# Substitutions in a minibinder against a cytidylate kinase-like protein

The target was a cytidylate kinase-like family protein from Eubacteriales.

Target sequence: MEKHKIITISRQYGSGGRIVGKLLAERLGIPFYDNELITLAAEKTGLSKECFINAEETSTSNLLLSLTTLTPSIDSYGLPLNEKIFLVQSQVIKEVAEKGSCVIVGRSADYVLSDMDNCINVYLQADLKDRVERAVNLYGLTDKNVEASVVKTDKRRASYYTYFTGLKWGKSENYDLILNTSRMELENIVDVIEKYVSLR

Starting binder sequence: DKRVEEIIRTLASFVKKIQEHPEIIPAQEDGDDGLDMLVDLIQGMSKDEQKAILDSQKYLANNYSEEEIMDVYRRALEANQ

In silico complex, binder last:
């Protein structure tokens, strides 16, 4: 696309929103950022997820590396740790958005970039039954109560969003486009978003 | 190195707390909420513990490559076995 556009994607857990975001970025030929990639982009050394010894590393080690990557940038006075992390990640989001068109999943990017006129803010939801099924069958969740885990993740995402923005997560006024991914294939969801981006 | 050995002990204690909260470890797809939960876990600790963890993390970030940092984390995980 000729114009500089940022697509932000907020999503219920299990809606396939990260998959949609990645597919959209591939179709548009633009960078894709999720929370992990935003964290890696904060590191001045040029670390990348592809450089990890991926088959040998535990999820715990990867999580600890994410925190380690952010610690040199933490220098905010007197703030709680979660607010320090939000400030670091928000600055990275602004920097990657200024470099060019991209897709950003999560991190309240719709709010972080709210002063920019070229953002398209998307919210993806799905029926709970379908989100549970995706979490088990595609994401590989093995929890005893997957439904509770899905709901708890959404509560955490909603709490994060409200804590930092003062706004209600998933409220229609916050977004340009809200889609339910239960009603069609994810590829068709990407088609709708892509068409919206082409017209905007 | 004595400094690294102290860091491994600090991180092993921290890793043990993480393992007591299996909900922090996310699924591979769309499971990037773990960092937020990890931060919440740290914030619930004493100020001395928070400082020890963050100072250890900052020392690793400033002095070691990604590969070396991951080796430190492997050793911290092994210390709890």
């Amino acid at each position: 696309m000729e114009k500089h556009k940022i697509i932000t994607i907020s999503r219920q857990y299990g809606s396939g929103g990260r998959i949609v975001g990645k597919l959209l970025a591939e179709r548009l030929g633009i960078p894709f950022y999720d929370n992990e990639l935003i964290t890696l982009a904060a590191e001045k050394t040029g670390l990348s997820k592809e450089c990890f010894i991926n088959a040998e590393e535990t999820s715990t080690s990867n999580l600890l590396l994410s925190l380690t990557t952010l610690t040199p940038s933490i220098d905010s006075y007197g703030l709680p740790l979660n607010e320090k992390i939000f400030l670091v990640q928000s600055q990275v989001i602004k920097e990657v958005a200024e470099k060019g068109s991209c897709v950003i999943v999560g991190r309240s990017a719709d709010y972080v970039l709210s002063d920019m006129d070229n953002c398209i803010n998307v919210y993806l939801q799905a029926d709970l039954k379908d989100r549970v099924e995706r979490a088990v069958n595609l994401y590989g969740l093995t929890d005893k109560n997957v439904e509770a885990s899905v709901v708890k993740t959404d509560k955490r995402r909603a709490s994060y969003y409200t804590y930092f923005t003062g706004l209600k997560w998933g409220k229609s006024e916050n977004y340009d486009l809200i889609l339910n991914t239960s009603r069609m294939e994810l590829e068709n969801i990407v088609d709708v978003i892509e068409k919206y981006v082409s017209l905007r | 190195d004595k400094r690294v050995e102290e860091i491994i002990r600090t991180l092993a204690s921290f890793v043990k707390k993480i393992q007591e909260h299996p909900e922090i470890i996310p699924a591979q797809e769309d499971g990037d909420d773990g960092l937020d939960m990890l931060v919440d876990l740290i914030q619930g600790m004493s100020k001395d513990e928070q400082k020890a963890i963050l100072d250890s993390q900052k020392y690793l970030a400033n002095n070691y490559s990604e590969e070396e940092i991951m080796d430190v984390y492997r050793r911290a995980l092994e210390a709890n076995q």

All structures and binding outcomes were predicted from computer models, not measured.

## Ala61 to Glu and Ile69 to Gly

Binder Ala61 lay against target Thr68 and Pro72, and binder Ile69 against target Leu65 and Thr68. The variant was predicted to lose affinity relative to the starting design. Neither new residue held a steady contact, and binder Lys58 left target Thr71. Added charge and a lost hydrophobic side chain may both have hurt.

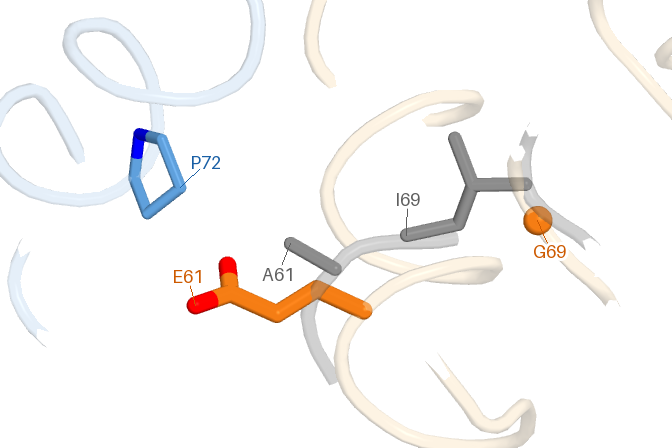
Ala61 to Glu and Ile69 to Gly near target Pro72, with old side chains gray, new ones orange and target residues blue. Here and below, any dashes link polar atoms that lie close in one sampled model; the text follows the consensus of the predictions, so the two can differ.

## Val15 to Ile, Ile18 to Phe and Gln43 to Leu

Binder Val15 grazed target Leu64, Ile18 rested on target Thr60 and Leu64, and Gln43 hydrogen-bonded to the target backbone at Leu81 and Asn82. With these substitutions, predicted binding weakened sharply. No reliable pose emerged. Leucine cannot make those side-chain hydrogen bonds, although crowding in the first helix was also possible.

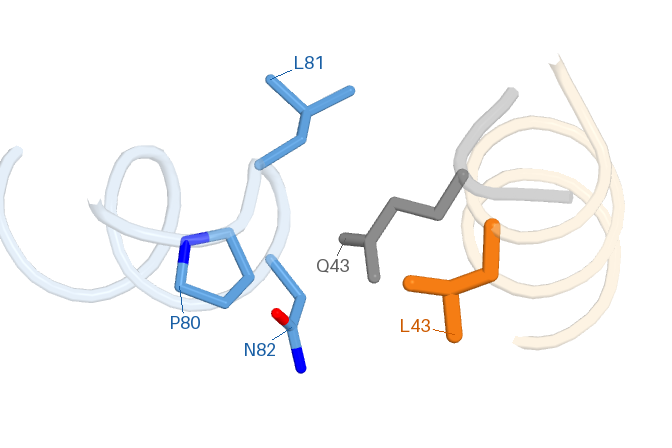
Gln43 to Leu, overlaid on the earlier pose, beside target Pro80, Leu81 and Asn82.

## Asp32 to Asn and Lys58 to Gly

Binder Asp32 formed salt bridges with target Arg11 and Arg157 and hydrogen-bonded to target Asn35, while Lys58 met target Thr71. For predicted binding, the pair was highly detrimental. The complex could not be modelled with confidence; either the lost charge or a helix-destabilizing glycine could have been responsible.

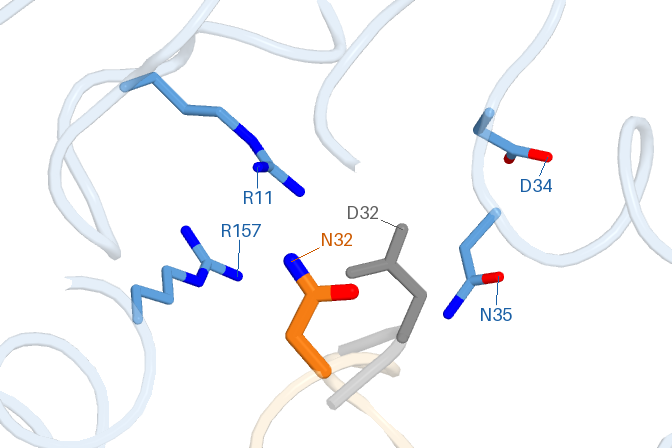
Asp32 to Asn, overlaid on the earlier pose, among target Arg11, Asn35 and Arg157.

## Glu29 to Pro

Glu29, in a binder loop, paired with target Arg18 and touched target Tyr139. With proline there, binding was expected to be much poorer. The binder's placement became uncertain, perhaps because proline both removed the charge and constrained the loop backbone.

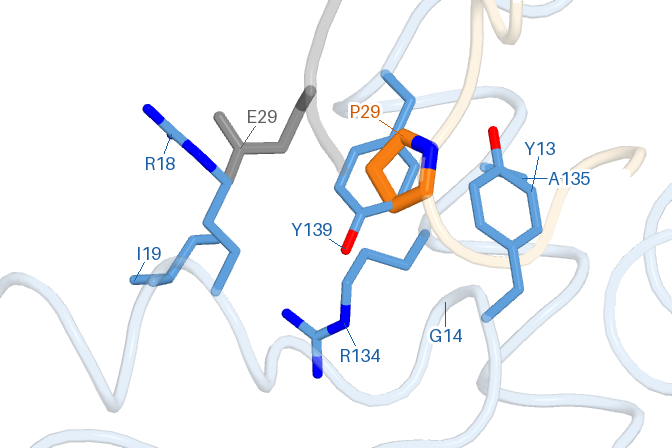
Glu29 to Pro, overlaid on the earlier pose, near target Arg18 and Tyr139.

## Ala27 to Pro, Tyr73 to Phe and Ala76 to Val

Binder Ala27 touched target Leu141, and Ala76 had no consistent partner. Binder Tyr73 lay across target Ser61, Leu64 and Leu65, hydrogen-bonding to Thr68 and the Leu64 backbone. The models suggested that these substitutions greatly weakened binding. No dependable pose was available to separate their effects, though proline may have distorted the loop.

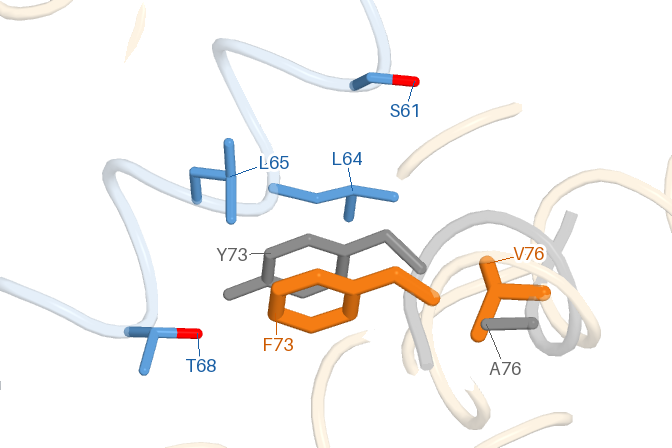
Tyr73 to Phe and Ala76 to Val, with target Ser61, Leu64, Leu65 and Thr68.

## Ile24 to Gln and Leu35 to Tyr

Binder Ile24 brushed target Leu63, and Leu35, in the second helix, sat against target Leu67. This variant was predicted to lose affinity. Its pose was uncertain, but both substitutions brought polar groups to positions beside target leucines, a plausible mismatch.

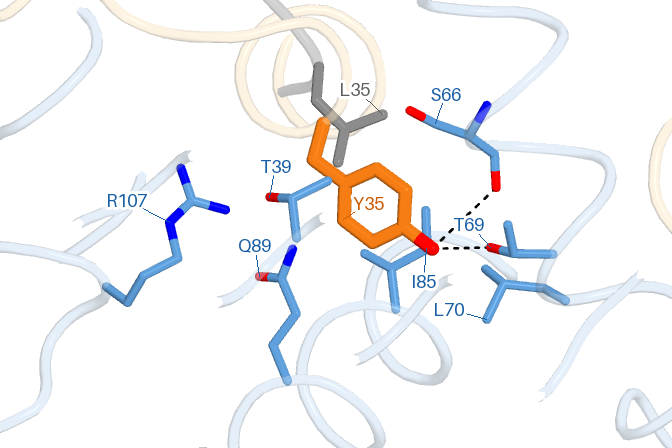
Leu35 to Tyr, with target Ser66, Leu70, Ile85 and Gln89.

## Tyr73 to Phe and Arg74 to Lys

In the binder's fourth helix, Tyr73 both packed and hydrogen-bonded around target Leu64, and Arg74 formed a salt bridge with target Glu57. When both were replaced, predicted binding stayed about the same, and the starting design was retained. Phe73 kept the packing without the hydrogen bonds, while Lys74 lost the bridge and only skimmed target Ser61. The effects may have been small or offsetting.

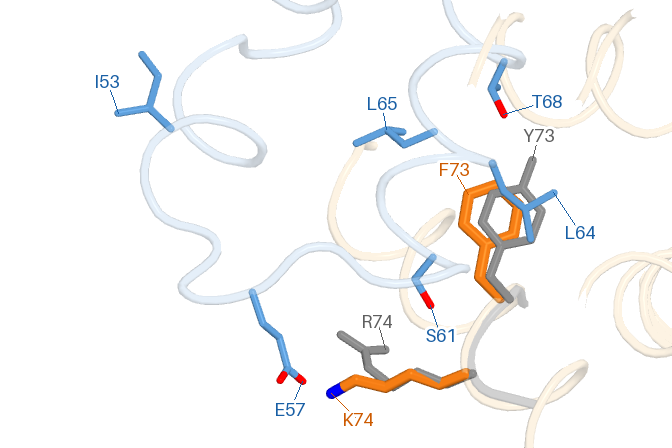
Tyr73 to Phe and Arg74 to Lys, with target Glu57, Ser61, Leu64 and Thr68.

## Glu29 to Met and Asp33 to Asn

Binder Glu29 and Asp33 formed salt bridges with target Arg18 and Arg157, respectively. Neutralizing both was detrimental to predicted binding. Met29 still touched target Tyr139, but both bridges disappeared, as did one from binder Asp30 to target Arg11. This arginine-rich region probably preferred the acids.

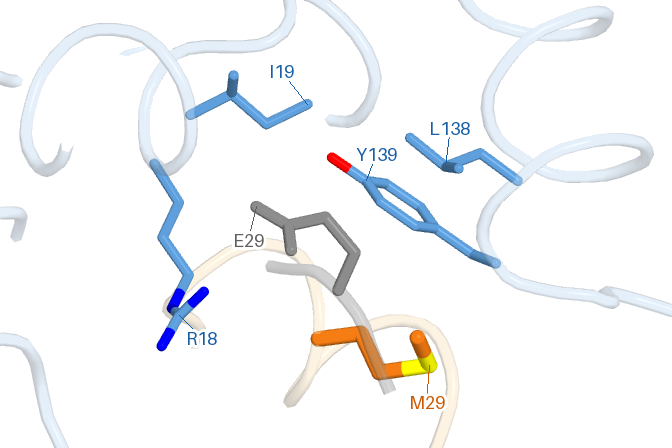
Glu29 to Met, with target Arg18, Ile19 and Tyr139.

## Asp40 to Arg

Asp40, in the binder's second helix, paired with target Arg156. With arginine in its place, binding was expected to be far poorer. No convincing pose was found, consistent with repulsion between the positive side chains.

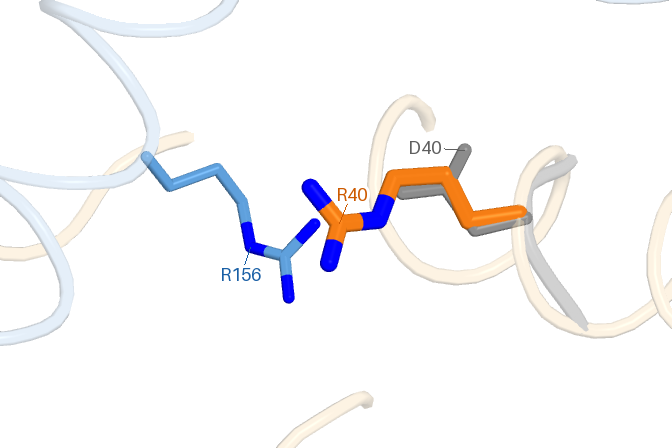
Asp40 to Arg, overlaid on the earlier pose, beside target Arg156.

## Val15 to Ile and Leu38 to Phe

Binder Val15 lightly touched target Leu64, and Leu38 nestled against target Leu63 and Leu67. The calculations indicated that enlarging both greatly weakened binding. The binder could not be placed reliably, possibly because this leucine-lined surface had little room to spare.

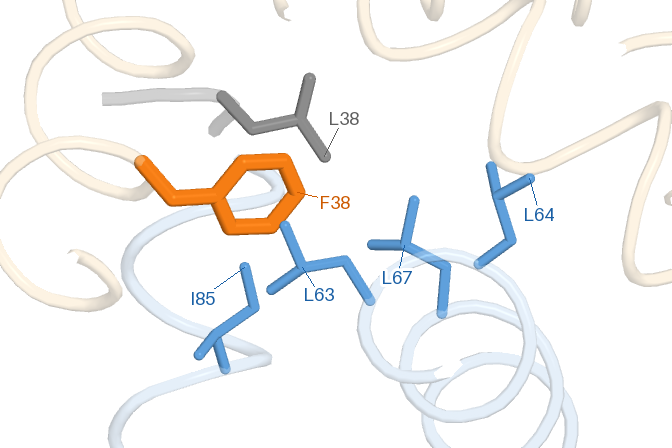
Leu38 to Phe, with target Leu63, Leu64, Leu67 and Ile85.

## Leu35 to Lys and Gln57 to Glu

Binder Leu35 and Gln57 both met target Leu67; Gln57 also touched target Thr71 and hydrogen-bonded to Thr68. The variant was predicted to lose much of its affinity. Its pose was unresolved, but burying charges against a largely nonpolar helix would probably be costly.

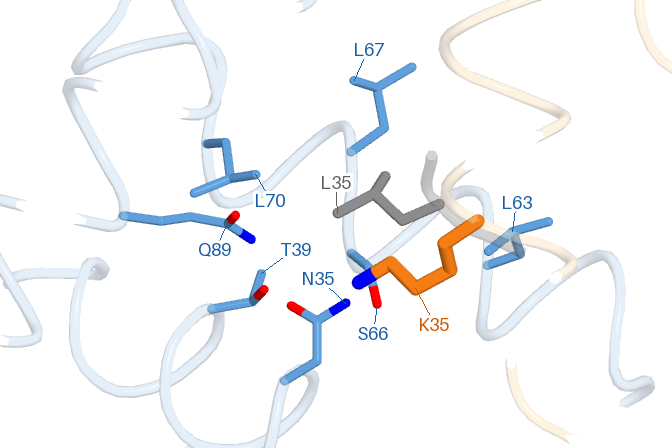
Leu35 to Lys, overlaid on the earlier pose, near target Leu63, Leu67 and Leu70.

## Ile18 to Leu, Gln28 to Gly and Glu66 to Tyr

Binder Ile18 contacted target Thr60 and Leu64, Gln28 grazed target Tyr139, and Glu66 lay against target Leu47 and Leu65. With these substitutions, predicted binding strengthened, and all were carried forward in the best design so far.

Tyr66 spread over target Glu50, Cys51, Asn54 and Leu65, with a backbone hydrogen bond to Glu50. Leu18 and Gly28 made only light contact, and binder Glu29 lost its bridge to target Arg18. The broad aromatic contact was a plausible source of the gain, though it was not tested alone.

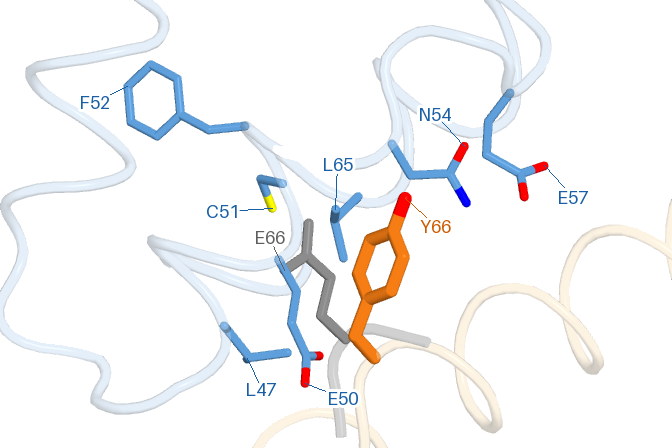
Glu66 to Tyr, with target Glu50, Cys51, Asn54 and Leu65.

## Tyr73 to Phe

Binder Tyr73 still hydrogen-bonded to target Thr68 and the Leu64 backbone. Removing its hydroxyl was beneficial for predicted binding against the best design so far, and the substitution was kept. Phe73 retained contact with target Ser61, Leu64 and Leu65, and binder Glu29 regained target Arg18. The hydroxyl may not have repaid the cost of its burial. The earlier Phe73 designs had a different background and additional substitutions, which could have masked a benefit.

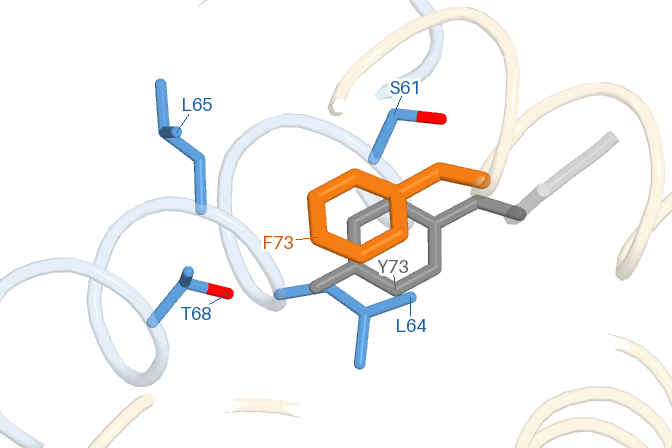
Tyr73 to Phe, with target Ser61, Leu64, Leu65 and Thr68.

## Gly31 to Trp

Gly31, in the binder's acidic loop, made no lasting target contact. With tryptophan there, binding was expected to be comparable to the best design so far, and glycine was retained. Trp31 reached target Tyr13 and Thr153, so the contacts did not explain the lack of gain.

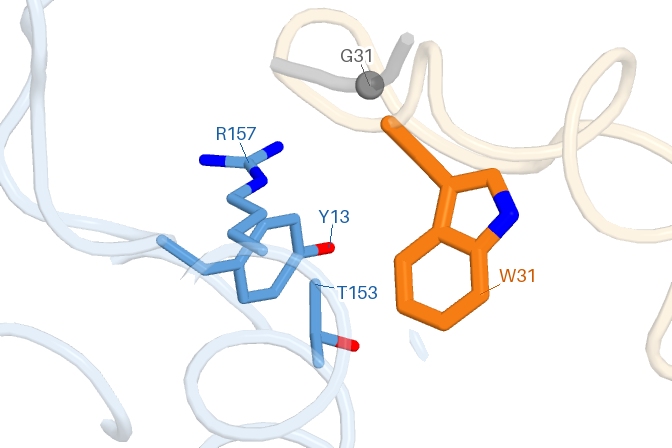
Gly31 to Trp, with target Tyr13, Thr153 and Arg157.

## Gln57 to Leu and Ala61 to Ile

In the binder's third helix, Gln57 lay along target Leu67, Thr68 and Thr71, hydrogen-bonding to Thr68, while Ala61 touched target Thr68 and Pro72. The models suggested that the pair strengthened binding, and it joined the best design so far. Leu57 kept the same neighbours without the hydrogen bond, Ile61 additionally reached target Thr45, and binder Tyr66 gained a hydrogen bond to target Asn54. Nonpolar side chains apparently suited this patch, where both designs introducing glutamate had fared worse.

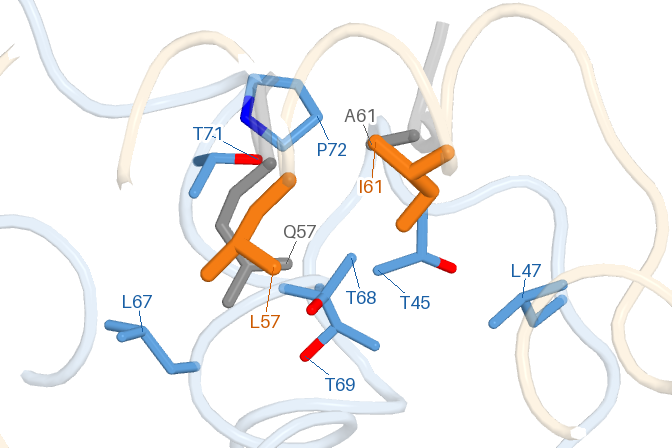
Gln57 to Leu and Ala61 to Ile, with target Thr45, Leu67, Thr68, Thr71 and Pro72.

## Leu38 to Tyr and Leu57 to Ile

Binder Leu38 contacted target Leu63 and Leu67, and Leu57 contacted target Leu67, Thr68 and Thr71. The variant was predicted to lose considerable affinity relative to the best design so far, and was discarded. No trustworthy pose resulted. As with Phe38, a ring may have been too bulky, although isoleucine's branching at position 57 could also have interfered.

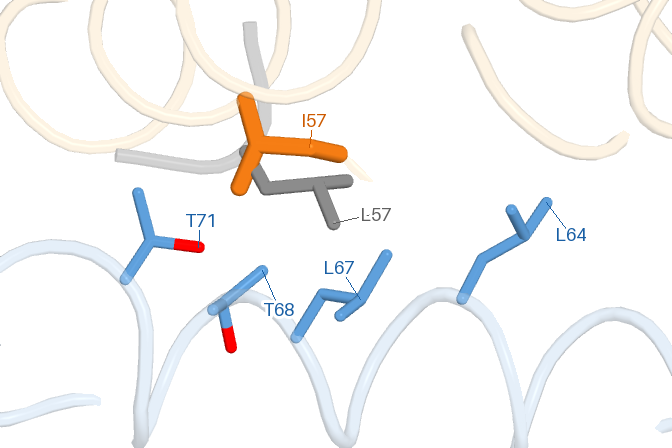
Leu57 to Ile, with target Leu64, Leu67, Thr68 and Thr71.

## The resulting design and the target's preferences

The best design overall combined Ile18 to Leu, Gln28 to Gly, Gln57 to Leu, Ala61 to Ile, Glu66 to Tyr and Tyr73 to Phe. It was predicted to bind far better than the starting design, through a confidently modelled interface.

Final binder sequence: DKRVEEIIRTLASFVKKLQEHPEIIPAGEDGDDGLDMLVDLIQGMSKDEQKAILDSLKYLINNYSYEEIMDVFRRALEANQ

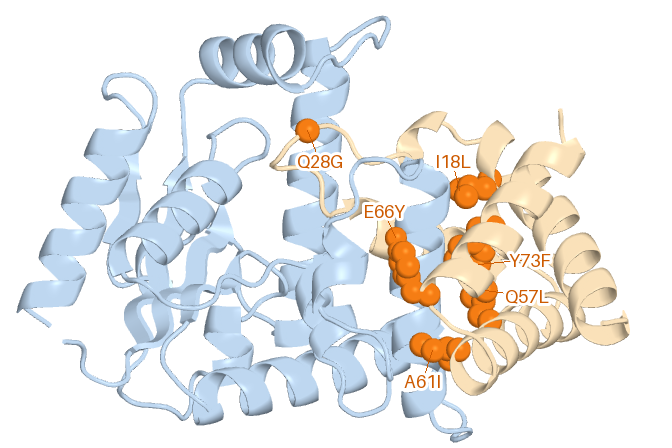
The final complex, with the target pale blue, the binder pale orange and the substituted side chains as orange spheres.

The predictions favored acids facing the target's arginines: binder Glu29 at Arg18, Asp32 at Arg11 and Arg157, Asp33 at Arg157, and the untested Asp36 at Arg107. Elsewhere, binder Gln43 supplied hydrogen bonds to the target backbone at Leu81 and Asn82, and Arg74 paired with target Glu57.

Along the target surface from Leu63 to Pro72, they favored nonpolar binder residues: leucine at 35, 38 and 57, isoleucine at 61 and phenylalanine at 73. Tyrosine at 66 suited the adjoining target Cys51 and Asn54.

They disfavored proline at binder position 29 and arginine at 40, each tested alone. Less certainly, because the substitutions came in groups, they argued against neutralizing the acids in and beside the loop, placing charges at 35, 57 or 61, using aromatic rings at 35 or 38, and putting glycine at helical positions 58 or 69.